# Fitting a nanobody to a bacterial DUF6883 domain

The site on this bacterial DUF6883 domain-containing protein posed a mixed chemical problem. Exposed aromatic and aliphatic side chains lay among charged ones, so a binder had to cover greasy surface without burying a charge that had no partner.

Target sequence: MKLPHADRLEVPQVKVVQYLLSSTHRAGRGKAGFFSAFGFQVSAWEALADALRQQARDNAVTLLENTPFGTRYIIEGPLVAQNGRQLQVRTVWFIDEGGQAPRLVTAYPLKRRTP

Starting nanobody: QVQLVESGGGVVQPGRSLRLSCAASGFDESESHMGWYRQAPGKQRELVASIFTLTGKTNYADSVKGRFTISRDNSKNTMYLQMNSLKPEDTAVYYCATMAARLIFSPGPYHWGQGTQVTVSS

Predicted starting complex, target first:
Amino acid sequence: MKLPHADRLEVPQVKVVQYLLSSTHRAGRGKAGFFSAFGFQVSAWEALADALRQQARDNAVTLLENTPFGTRYIIEGPLVAQNGRQLQVRTVWFIDEGGQAPRLVTAYPLKRRTP
Amino acid sequence: QVQLVESGGGVVQPGRSLRLSCAASGFDESESHMGWYRQAPGKQRELVASIFTLTGKTNYADSVKGRFTISRDNSKNTMYLQMNSLKPEDTAVYYCATMAARLIFSPGPYHWGQGTQVTVSS
Repeated sequence: MKLPHADRLEVPQVKVVQYLLSSTHRAGRGKAGFFSAFGFQVSAWEALADALRQQARDNAVTLLENTPFGTRYIIEGPLVAQNGRQLQVRTVWFIDEGGQAPRLVTAYPLKRRTP
Repeated sequence: QVQLVESGGGVVQPGRSLRLSCAASGFDESESHMGWYRQAPGKQRELVASIFTLTGKTNYADSVKGRFTISRDNSKNTMYLQMNSLKPEDTAVYYCATMAARLIFSPGPYHWGQGTQVTVSS
């Protein structure tokens, strides 16, 4: 199945700038290294946000989990950089109970089985 | 260890207001879902209001929209529910609840308070 409401994907600027691309965030700095090495930069954070939205649109939901606050969706598939290079990533999206707009929770590269 | 302590419940007349508080300890609220559930006698526990701490986005049950407001004080790890224009049908035990919206794959554990009674009656 595909992520519901994929036309309304929300990627908060604070998530991208202060977590996914932050070299100083304790939980995020490893992820920032992967995304920055792939060419994404804080000054153009919208490029990563758009790539994450497109990854969620182009790939099927791998796992769905219901919670007391809404539903969590996991999507695995290629993230496409502006130069056309692809990185296999997992994105996690959340739709609030009764809501209609998936919000990005996190994103990280999948480890490759063969280099 | 996560602890949630509710306060502010009581008995009030219809039309009056109450403010519930939930003090959280042992919990990193920087990216979490926090909210209020209620359970009236003989009914299932239902979501009343929630807030996503990273963005401040709120969500409300239809039955309370326009009357209840959820908020939080980031400096004190405290969440509030302002309940205005209270009706007898708002009578319930109100529970504070949290779920970490962790940056990893697995959902965080759910945490529940002990509950505080709100009674709206003449």

All structures and binding effects here were computed, not measured, and may be mistaken. Residues are numbered sequentially along each chain, not by an antibody scheme. Every change was made in the nanobody, and each mutant was compared with the parent sequence, meaning the best design up to that point.

1. The first mutant had arginine in place of Ser106 and valine in place of Tyr110, both in CDR3. The serine had grazed target Arg72, while the tyrosine had rested on target Thr67 and Pro68. The predicted effect on binding was positive, and both changes were kept. Arg106 lightly touched target Glu65 and Arg72, and Val110 retained only the proline contact. Attraction to the glutamate may have helped, though neither change was tested alone.

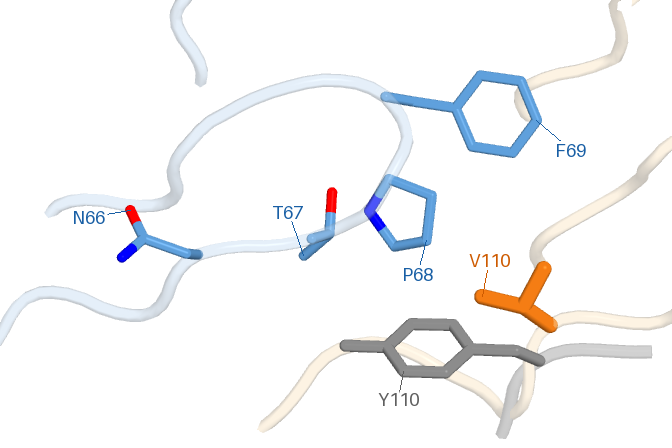
Valine (orange) in place of Tyr110 (gray), with target Thr67, Pro68 and Phe69 in blue. Here and below, any dashes link polar atoms that lie close in one sampled model; the description keeps to bonds found in a majority of the models.

2. Next came tryptophan in place of Phe52 and serine in place of Lys57 in CDR2, with alanine in place of Gly108 in CDR3. Phe52 had packed against target Arg103, Lys57 had paired with target Glu10 close to that arginine, and Gly108 had lacked a steady partner. The thing to know about this set is that it strengthened the predicted interaction, making a new parent sequence. Trp52 spanned target Pro12 and Arg103, and backbone hydrogen bonds linked Ala108 to target Glu65 and binder Ala100 and Ala101 to target Arg72. Broader packing, less repulsion and a better seated CDR3 plausibly outweighed the lost salt bridge.

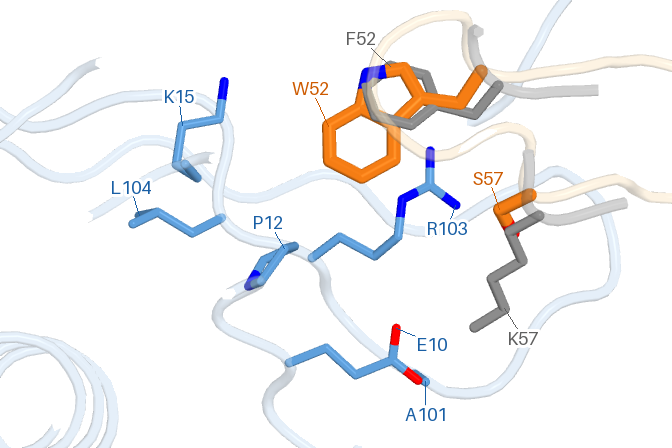
Tryptophan in place of Phe52 and serine in place of Lys57, with target Glu10, Pro12 and Arg103.

3. This mutant carried glutamine in place of Glu31 and alanine in place of Gly35 in CDR1, plus arginine in place of Pro107 in CDR3. Glu31 had formed a salt bridge with target Lys15; the others had brushed target Phe69 and Glu65, respectively. Predicted recognition of the target was far poorer. No reliable pose emerged, so losing the charge pair or the proline's rigidity remained only possible causes.

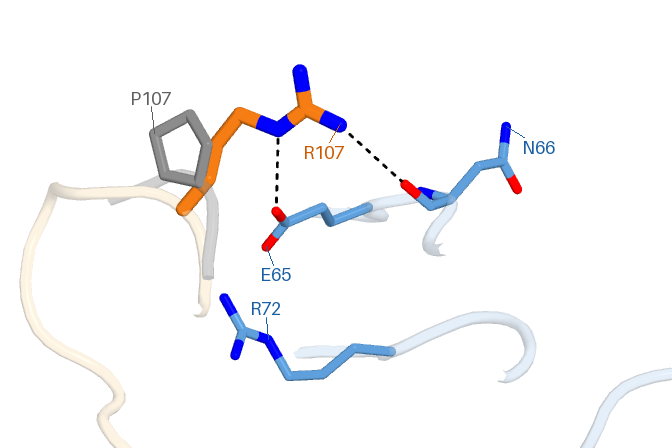
Arginine in place of Pro107, with target Glu65 and Arg72.

4. The changes were tryptophan in place of Asn59, phenylalanine in place of Ala97 and tyrosine in place of Arg102. Asn59 had touched target Asp96 and bonded to the backbone of target Glu97, Ala97 had met target Phe69, and Arg102 had lain on target Tyr19. The computed effect on binding was strongly negative. The complex could not be modelled with confidence, but the added rings may have crowded it.

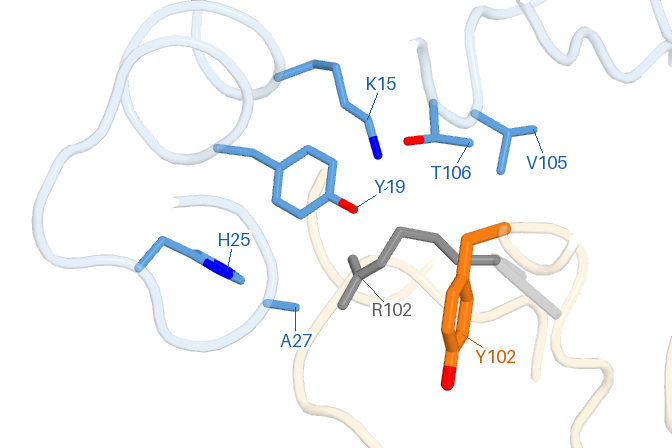
Tyrosine in place of Arg102, with target Lys15 and Tyr19.

5. CDR3 received leucine in place of Ala101, whose backbone had bonded to target Arg72, and valine in place of Ile104, which had packed against target Val92. The thing to know about this pair is that it greatly weakened the modelled interaction. Both new residues made only glancing contacts, and binder Ala100 and Leu103 also lost their backbone bonds to target Arg72, suggesting a displaced loop.

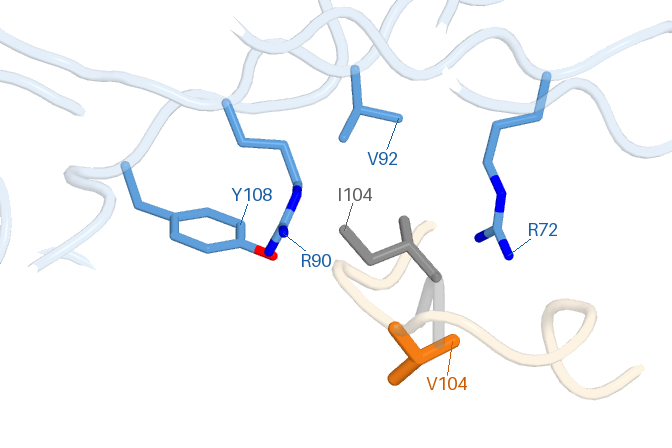
Valine in place of Ile104, with target Arg72 and Val92.

6. Here CDR3 had tryptophan in place of Leu103, glutamine in place of Phe105 and tryptophan in place of Val110. The leucine's backbone had bonded to target Arg72, the phenylalanine had leaned on target Arg90 and Tyr108, and the valine on target Pro68. In this mutant, predicted recognition was much poorer. Without a dependable pose, excess bulk was only a guess at the cause.

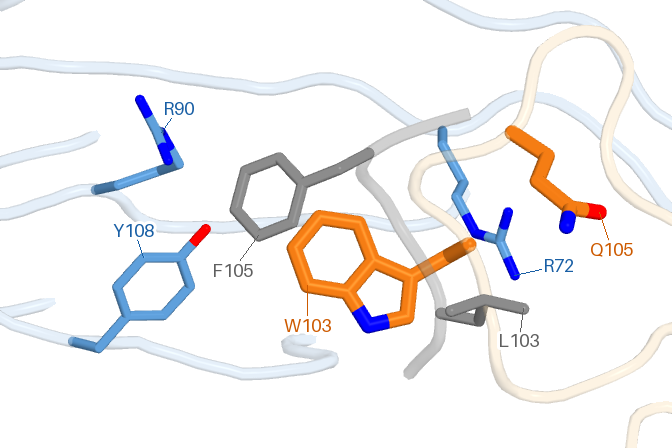
Tryptophan in place of Leu103 and glutamine in place of Phe105, laid onto the parent's pose with target Arg72, Arg90 and Tyr108.

7. This mutant combined arginine in place of His33, isoleucine in place of Met34 and tryptophan in place of Phe105. His33 had covered target Phe69 and Phe94, Met34 had skimmed the former, and Phe105 had met target Arg90 and Tyr108. The expected effect on binding was sharply negative. Arg33 paired with target Asp96 but left target Phe94, and Trp105 found no steady partner. The salt bridge apparently could not repay the lost packing.

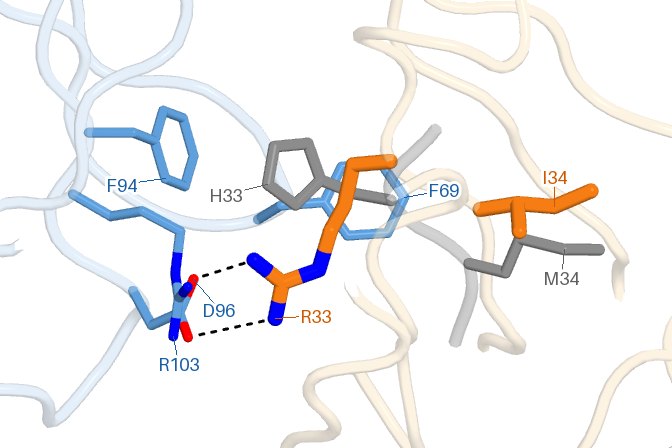
Arginine in place of His33 and isoleucine in place of Met34, with target Phe69, Phe94 and Asp96.

8. Leucine in place of Ala100 accompanied asparagine in place of Arg102. The alanine's backbone had bonded to target Arg72, and the arginine had lain on target Tyr19 near the like charge of target Lys15. The thing to know is that these changes weakened the predicted interaction. Asn102 hydrogen-bonded to that lysine, but CDR3 lost backbone bonds to target Arg72 and packing against target Val92 and Arg90. Those losses probably outweighed the relief from repulsion.

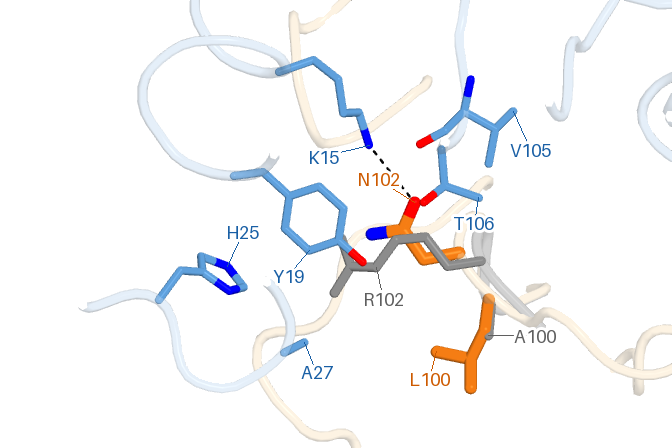
Asparagine in place of Arg102 and leucine in place of Ala100, with target Lys15 and Tyr19.

9. The next set was glycine in place of Trp52, leucine in place of Ala101 and tyrosine in place of Phe105. On the target, the tryptophan had engaged Pro12 and Arg103, the alanine Arg72, and the phenylalanine Arg90 and Tyr108. Computed recognition was far poorer. The binder's placement was uncertain, though removing the tryptophan's ring plausibly sacrificed useful packing.

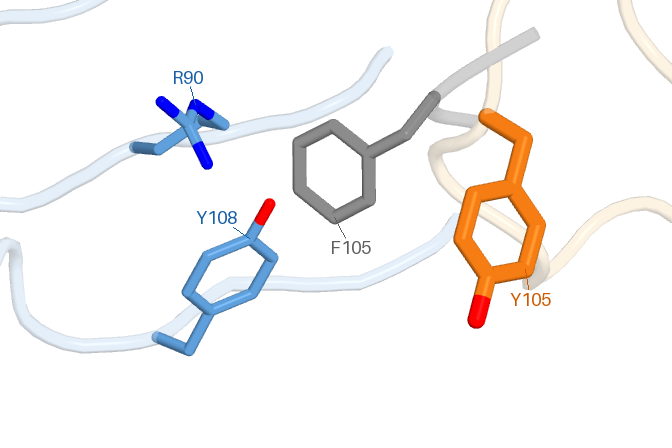
Tyrosine in place of Phe105, with target Arg90 and Tyr108.

10. This mutant had aspartate in place of Ser30, asparagine in place of Leu103 and arginine in place of Phe105. Ser30 had made no lasting contact, the Leu103 backbone had bonded to target Arg72, and Phe105 had rested on target Arg90 and Tyr108. The predicted effect on binding was positive, and this became the parent sequence. Asp30 hydrogen-bonded to target His25. The backbones of Asn103 and Arg105 held target Arg72, although binder Ala101 let go. Binder Arg106 settled on target Leu63 and Glu65, and binder Ala108 on target Thr67, so the gain may have been shared between CDR1 and a reseated CDR3.

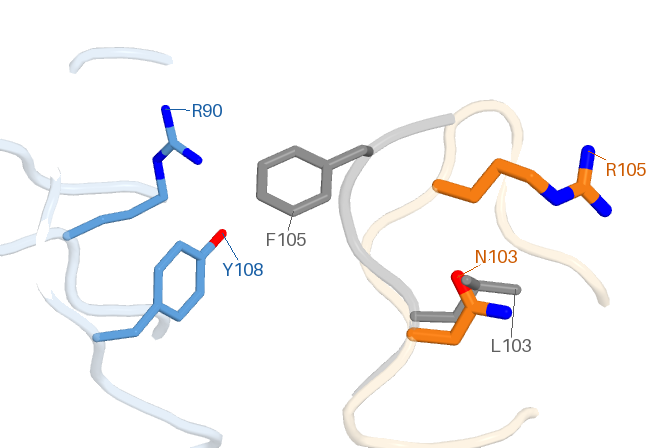
Arginine in place of Phe105 and asparagine in place of Leu103, with target Arg90 and Tyr108.

11. Aspartate in place of Thr55 came with leucine in place of Ala101. The threonine had packed against target Pro12, and the alanine had just reached target Val105. The thing to know about this pair is that it greatly weakened the computed interaction. Asp55 paired with target Arg103 and Leu101 met target Phe94, but binder Trp52, Arg106 and Ala108 each lost packing. The new contacts seemingly came at the expense of established ones.

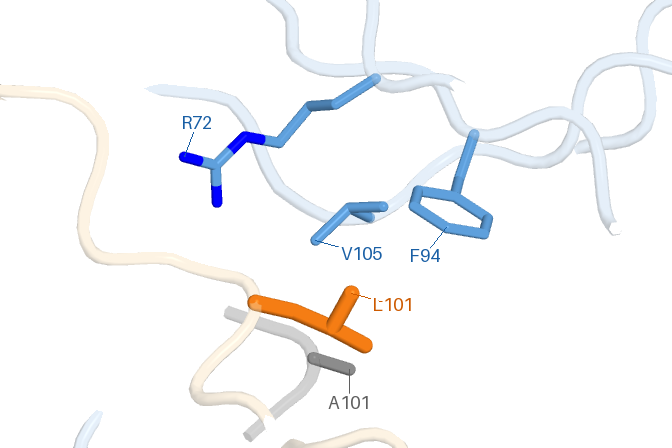
Leucine in place of Ala101, with target Arg72, Phe94 and Val105.

12. The changes were glycine in place of Asp30, asparagine in place of Ser50 and leucine in place of Arg106. On the target, the aspartate had bonded to His25, the serine had touched Phe69, and the arginine Leu63 and Glu65. Modelled recognition was much poorer. Leu106 kept the same partners, but Gly30 and Asn50 made only faint contacts, and binder Arg102 left target Tyr19. Loosening at several points was the likely cost.

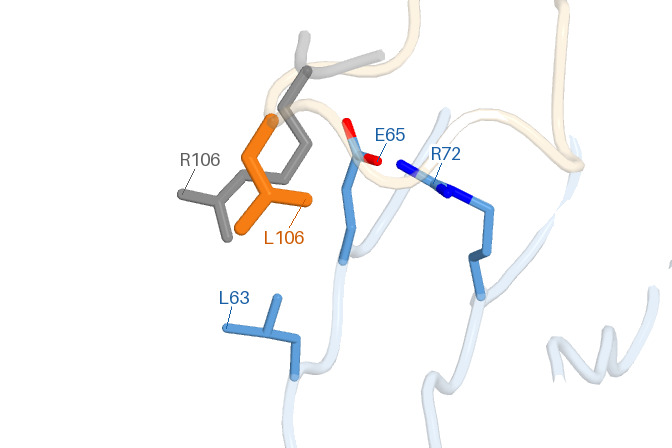
Leucine in place of Arg106, with target Leu63 and Glu65.

13. This mutant carried valine in place of Leu54 and serine in place of Arg102. The leucine had covered target Val14 and Lys15, while the arginine had both packed against and hydrogen-bonded to target Tyr19. The predicted effect on binding was strongly negative. Val54 scarcely reached target Val14, Ser102 lay against target Thr106, and binder His33 and Tyr37 lost packing. The shorter side chains may have let the nanobody shift.

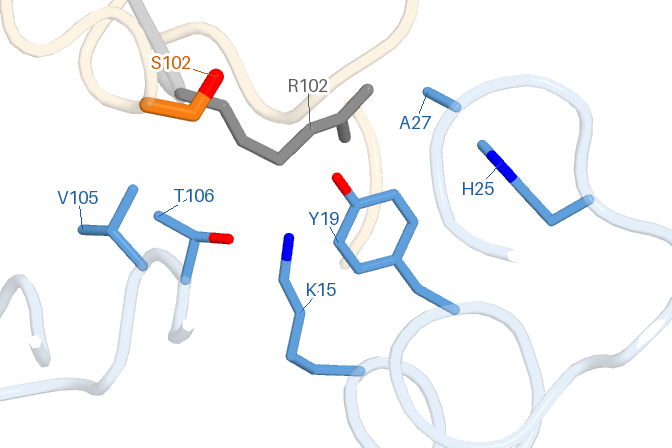
Serine in place of Arg102, with target Tyr19 and Thr106.

14. Next were methionine in place of Asp28, phenylalanine in place of Trp52 and lysine in place of Arg102. Asp28 had lacked a steady partner, Trp52 had spanned target Pro12 and Arg103, and Arg102 had held target Tyr19. The thing to know is that this set severely weakened the expected interaction. No trustworthy pose explained why, but preserving aromatic character and positive charge was not enough in this combination.

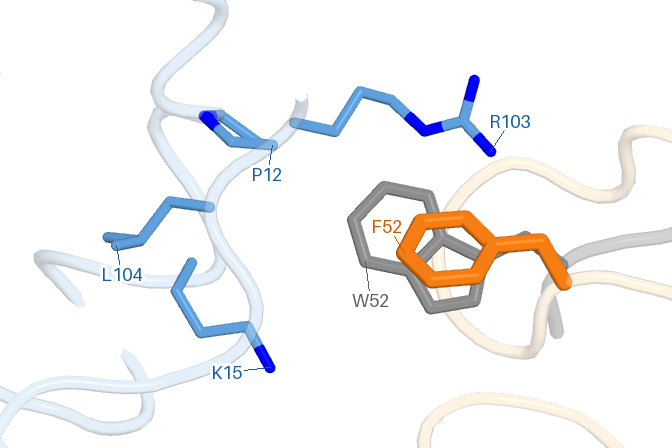
Phenylalanine in place of Trp52, with target Pro12 and Arg103.

15. Tyrosine in place of both Gly35 and Thr98 joined tryptophan in place of Met99. The glycine and threonine had grazed target Phe69, and the methionine had lain across target Thr67, Phe69 and Phe94. Predicted recognition was far poorer. Tyr35 and Trp99 both packed against target Phe69, while Tyr98 made no lasting contact. Binder His33, Tyr37 and Leu47 lost earlier contacts, suggesting that the large rings displaced their neighbours.

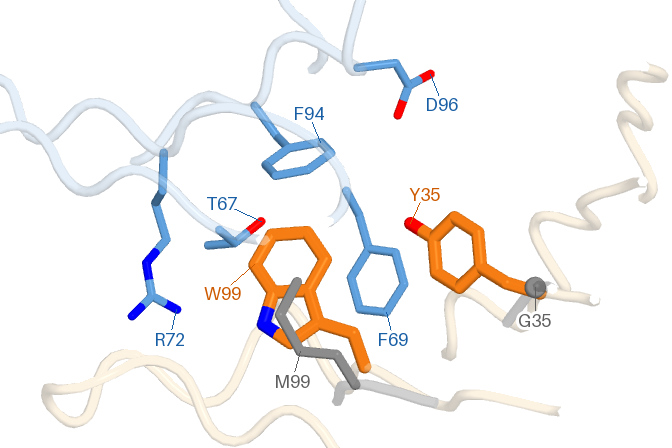
Tryptophan in place of Met99 and tyrosine in place of Gly35, with target Thr67, Phe69 and Phe94.

16. This mutant had aspartate in place of Glu31, the salt-bridge partner of target Lys15, and valine in place of Ile104, which had rested on target Val92. The computed effect on binding was sharply negative. The bridge survived, but Val104 moved to target Thr106 and Tyr108, and binder Asp30 and Arg106 lost contacts. Each change removed just one carbon, so reach probably mattered at one or both positions.

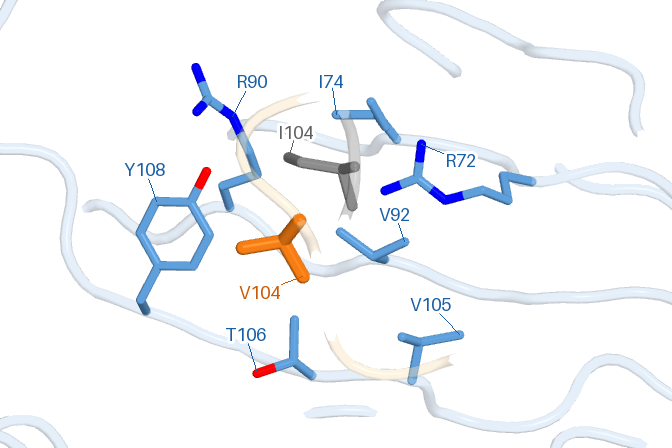
Valine in place of Ile104, with target Val92, Thr106 and Tyr108.

17. The changes were tyrosine in place of Asp30, isoleucine in place of Leu54 and lysine in place of Ala108. On the target, the aspartate had engaged His25, the leucine Val14 and Lys15, and the alanine Glu65 and Thr67. The thing to know about this set is that it greatly weakened the predicted interaction. The binder found no convincing placement, leaving the cause unresolved.

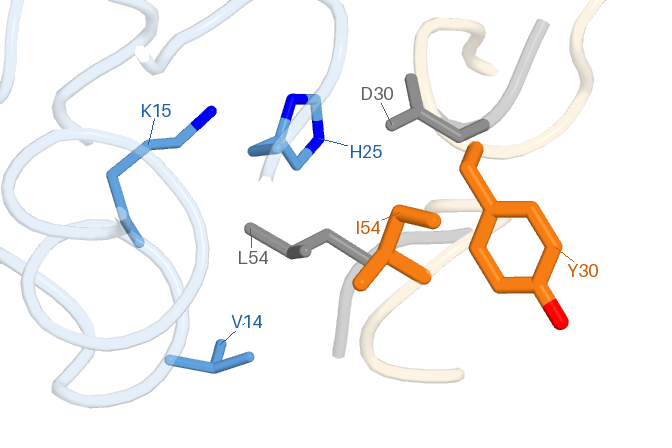
Tyrosine in place of Asp30 and isoleucine in place of Leu54, laid onto the parent's pose with target Val14, Lys15 and His25.

18. Leucine in place of Ala101 and valine in place of Ile104 recurred in the newer parent sequence, where the alanine had brushed target Val105 and the isoleucine had met target Val92. Modelled recognition was again much poorer. Val104 kept its partner and Leu101 packed against target Phe94 and Val105, yet binder Arg106 and Ala108 slipped off target Glu65 and Thr67. The leucine may have pushed the loop out of position.

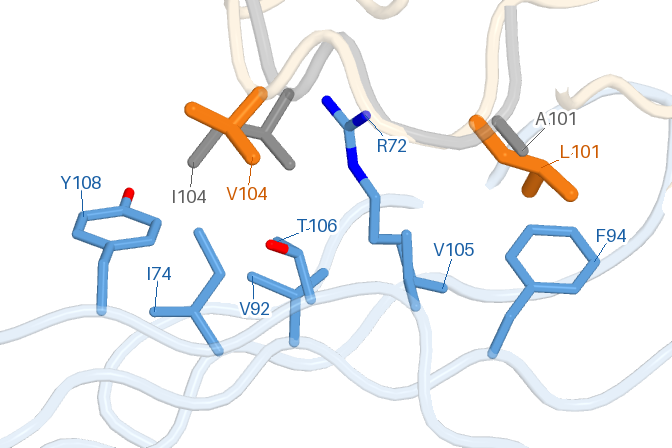
Valine in place of Ile104 and leucine in place of Ala101, with target Val92, Phe94 and Val105.

19. This mutant combined leucine in place of His33, tyrosine in place of Trp52 and isoleucine in place of Arg102. On the target, the histidine had covered Phe69 and Phe94, the tryptophan Pro12 and Arg103, and the arginine Tyr19. The predicted effect on binding was strongly negative. The pose was too uncertain to assign a cause, although each change altered a flat group suited to packing.

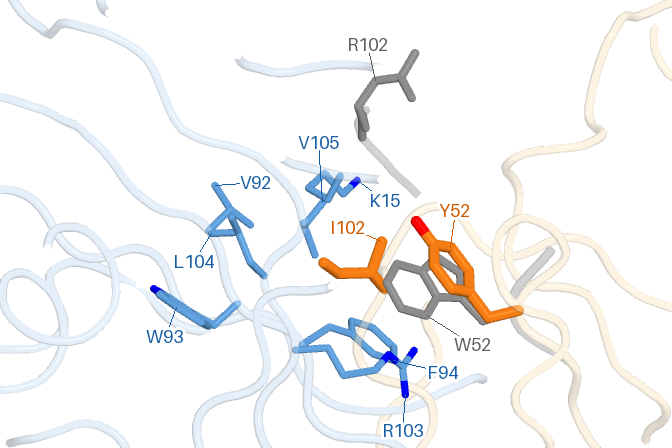
Isoleucine in place of Arg102 and tyrosine in place of Trp52, laid onto the parent's pose with target Lys15, Phe94 and Arg103.

The best design was mutant 10, which also carried the changes from mutants 1 and 2. It was predicted to bind far better than the starting nanobody, with moderate confidence in the modelled interface.

Final sequence: QVQLVESGGGVVQPGRSLRLSCAASGFDEDESHMGWYRQAPGKQRELVASIWTLTGSTNYADSVKGRFTISRDNSKNTMYLQMNSLKPEDTAVYYCATMAARNIRRPAPVHWGQGTQVTVSS

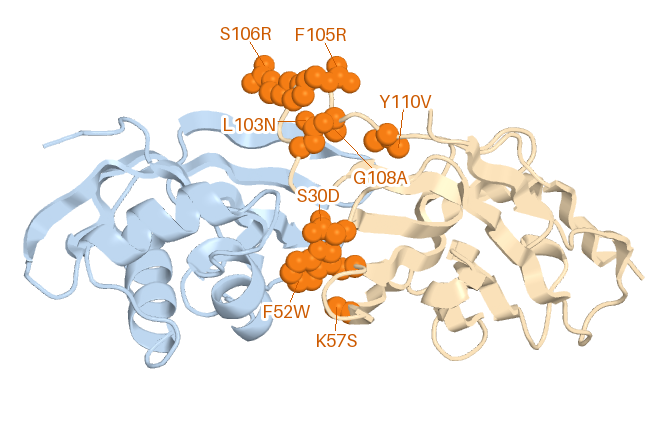
The final complex, with the target pale blue, the binder pale orange and side chains that differ from the start as orange spheres.

The predictions favored covering target Phe69 and Phe94 with moderate side chains, binder His33 and Met99, beside small ones at positions 35, 50 and 97. Binder Tyr37, Val110 and Trp112 covered target Pro68. In CDR2, they favored broad Trp52 against target Pro12 and Arg103, aliphatic Leu54 against target Val14 and Lys15, and an uncharged position 57. The preferred polar partners were Asp30 for target His25, Glu31 for target Lys15, Asn59 for the backbone of target Glu97, and Arg102 for target Tyr19, despite the nearby like charge.

In CDR3, the predictions favored backbone hydrogen bonds to target Arg72 and Glu65, with alanines at binder positions 100, 101 and 108, Ile104 on target Val92, and long Arg106 across target Leu63 and Glu65. They disfavored leucine at position 101, extra rings around target Phe69, shortened contact residues, and new salt bridges gained at the cost of packing. Because the changes always came in groups, each single-position preference remained an inference.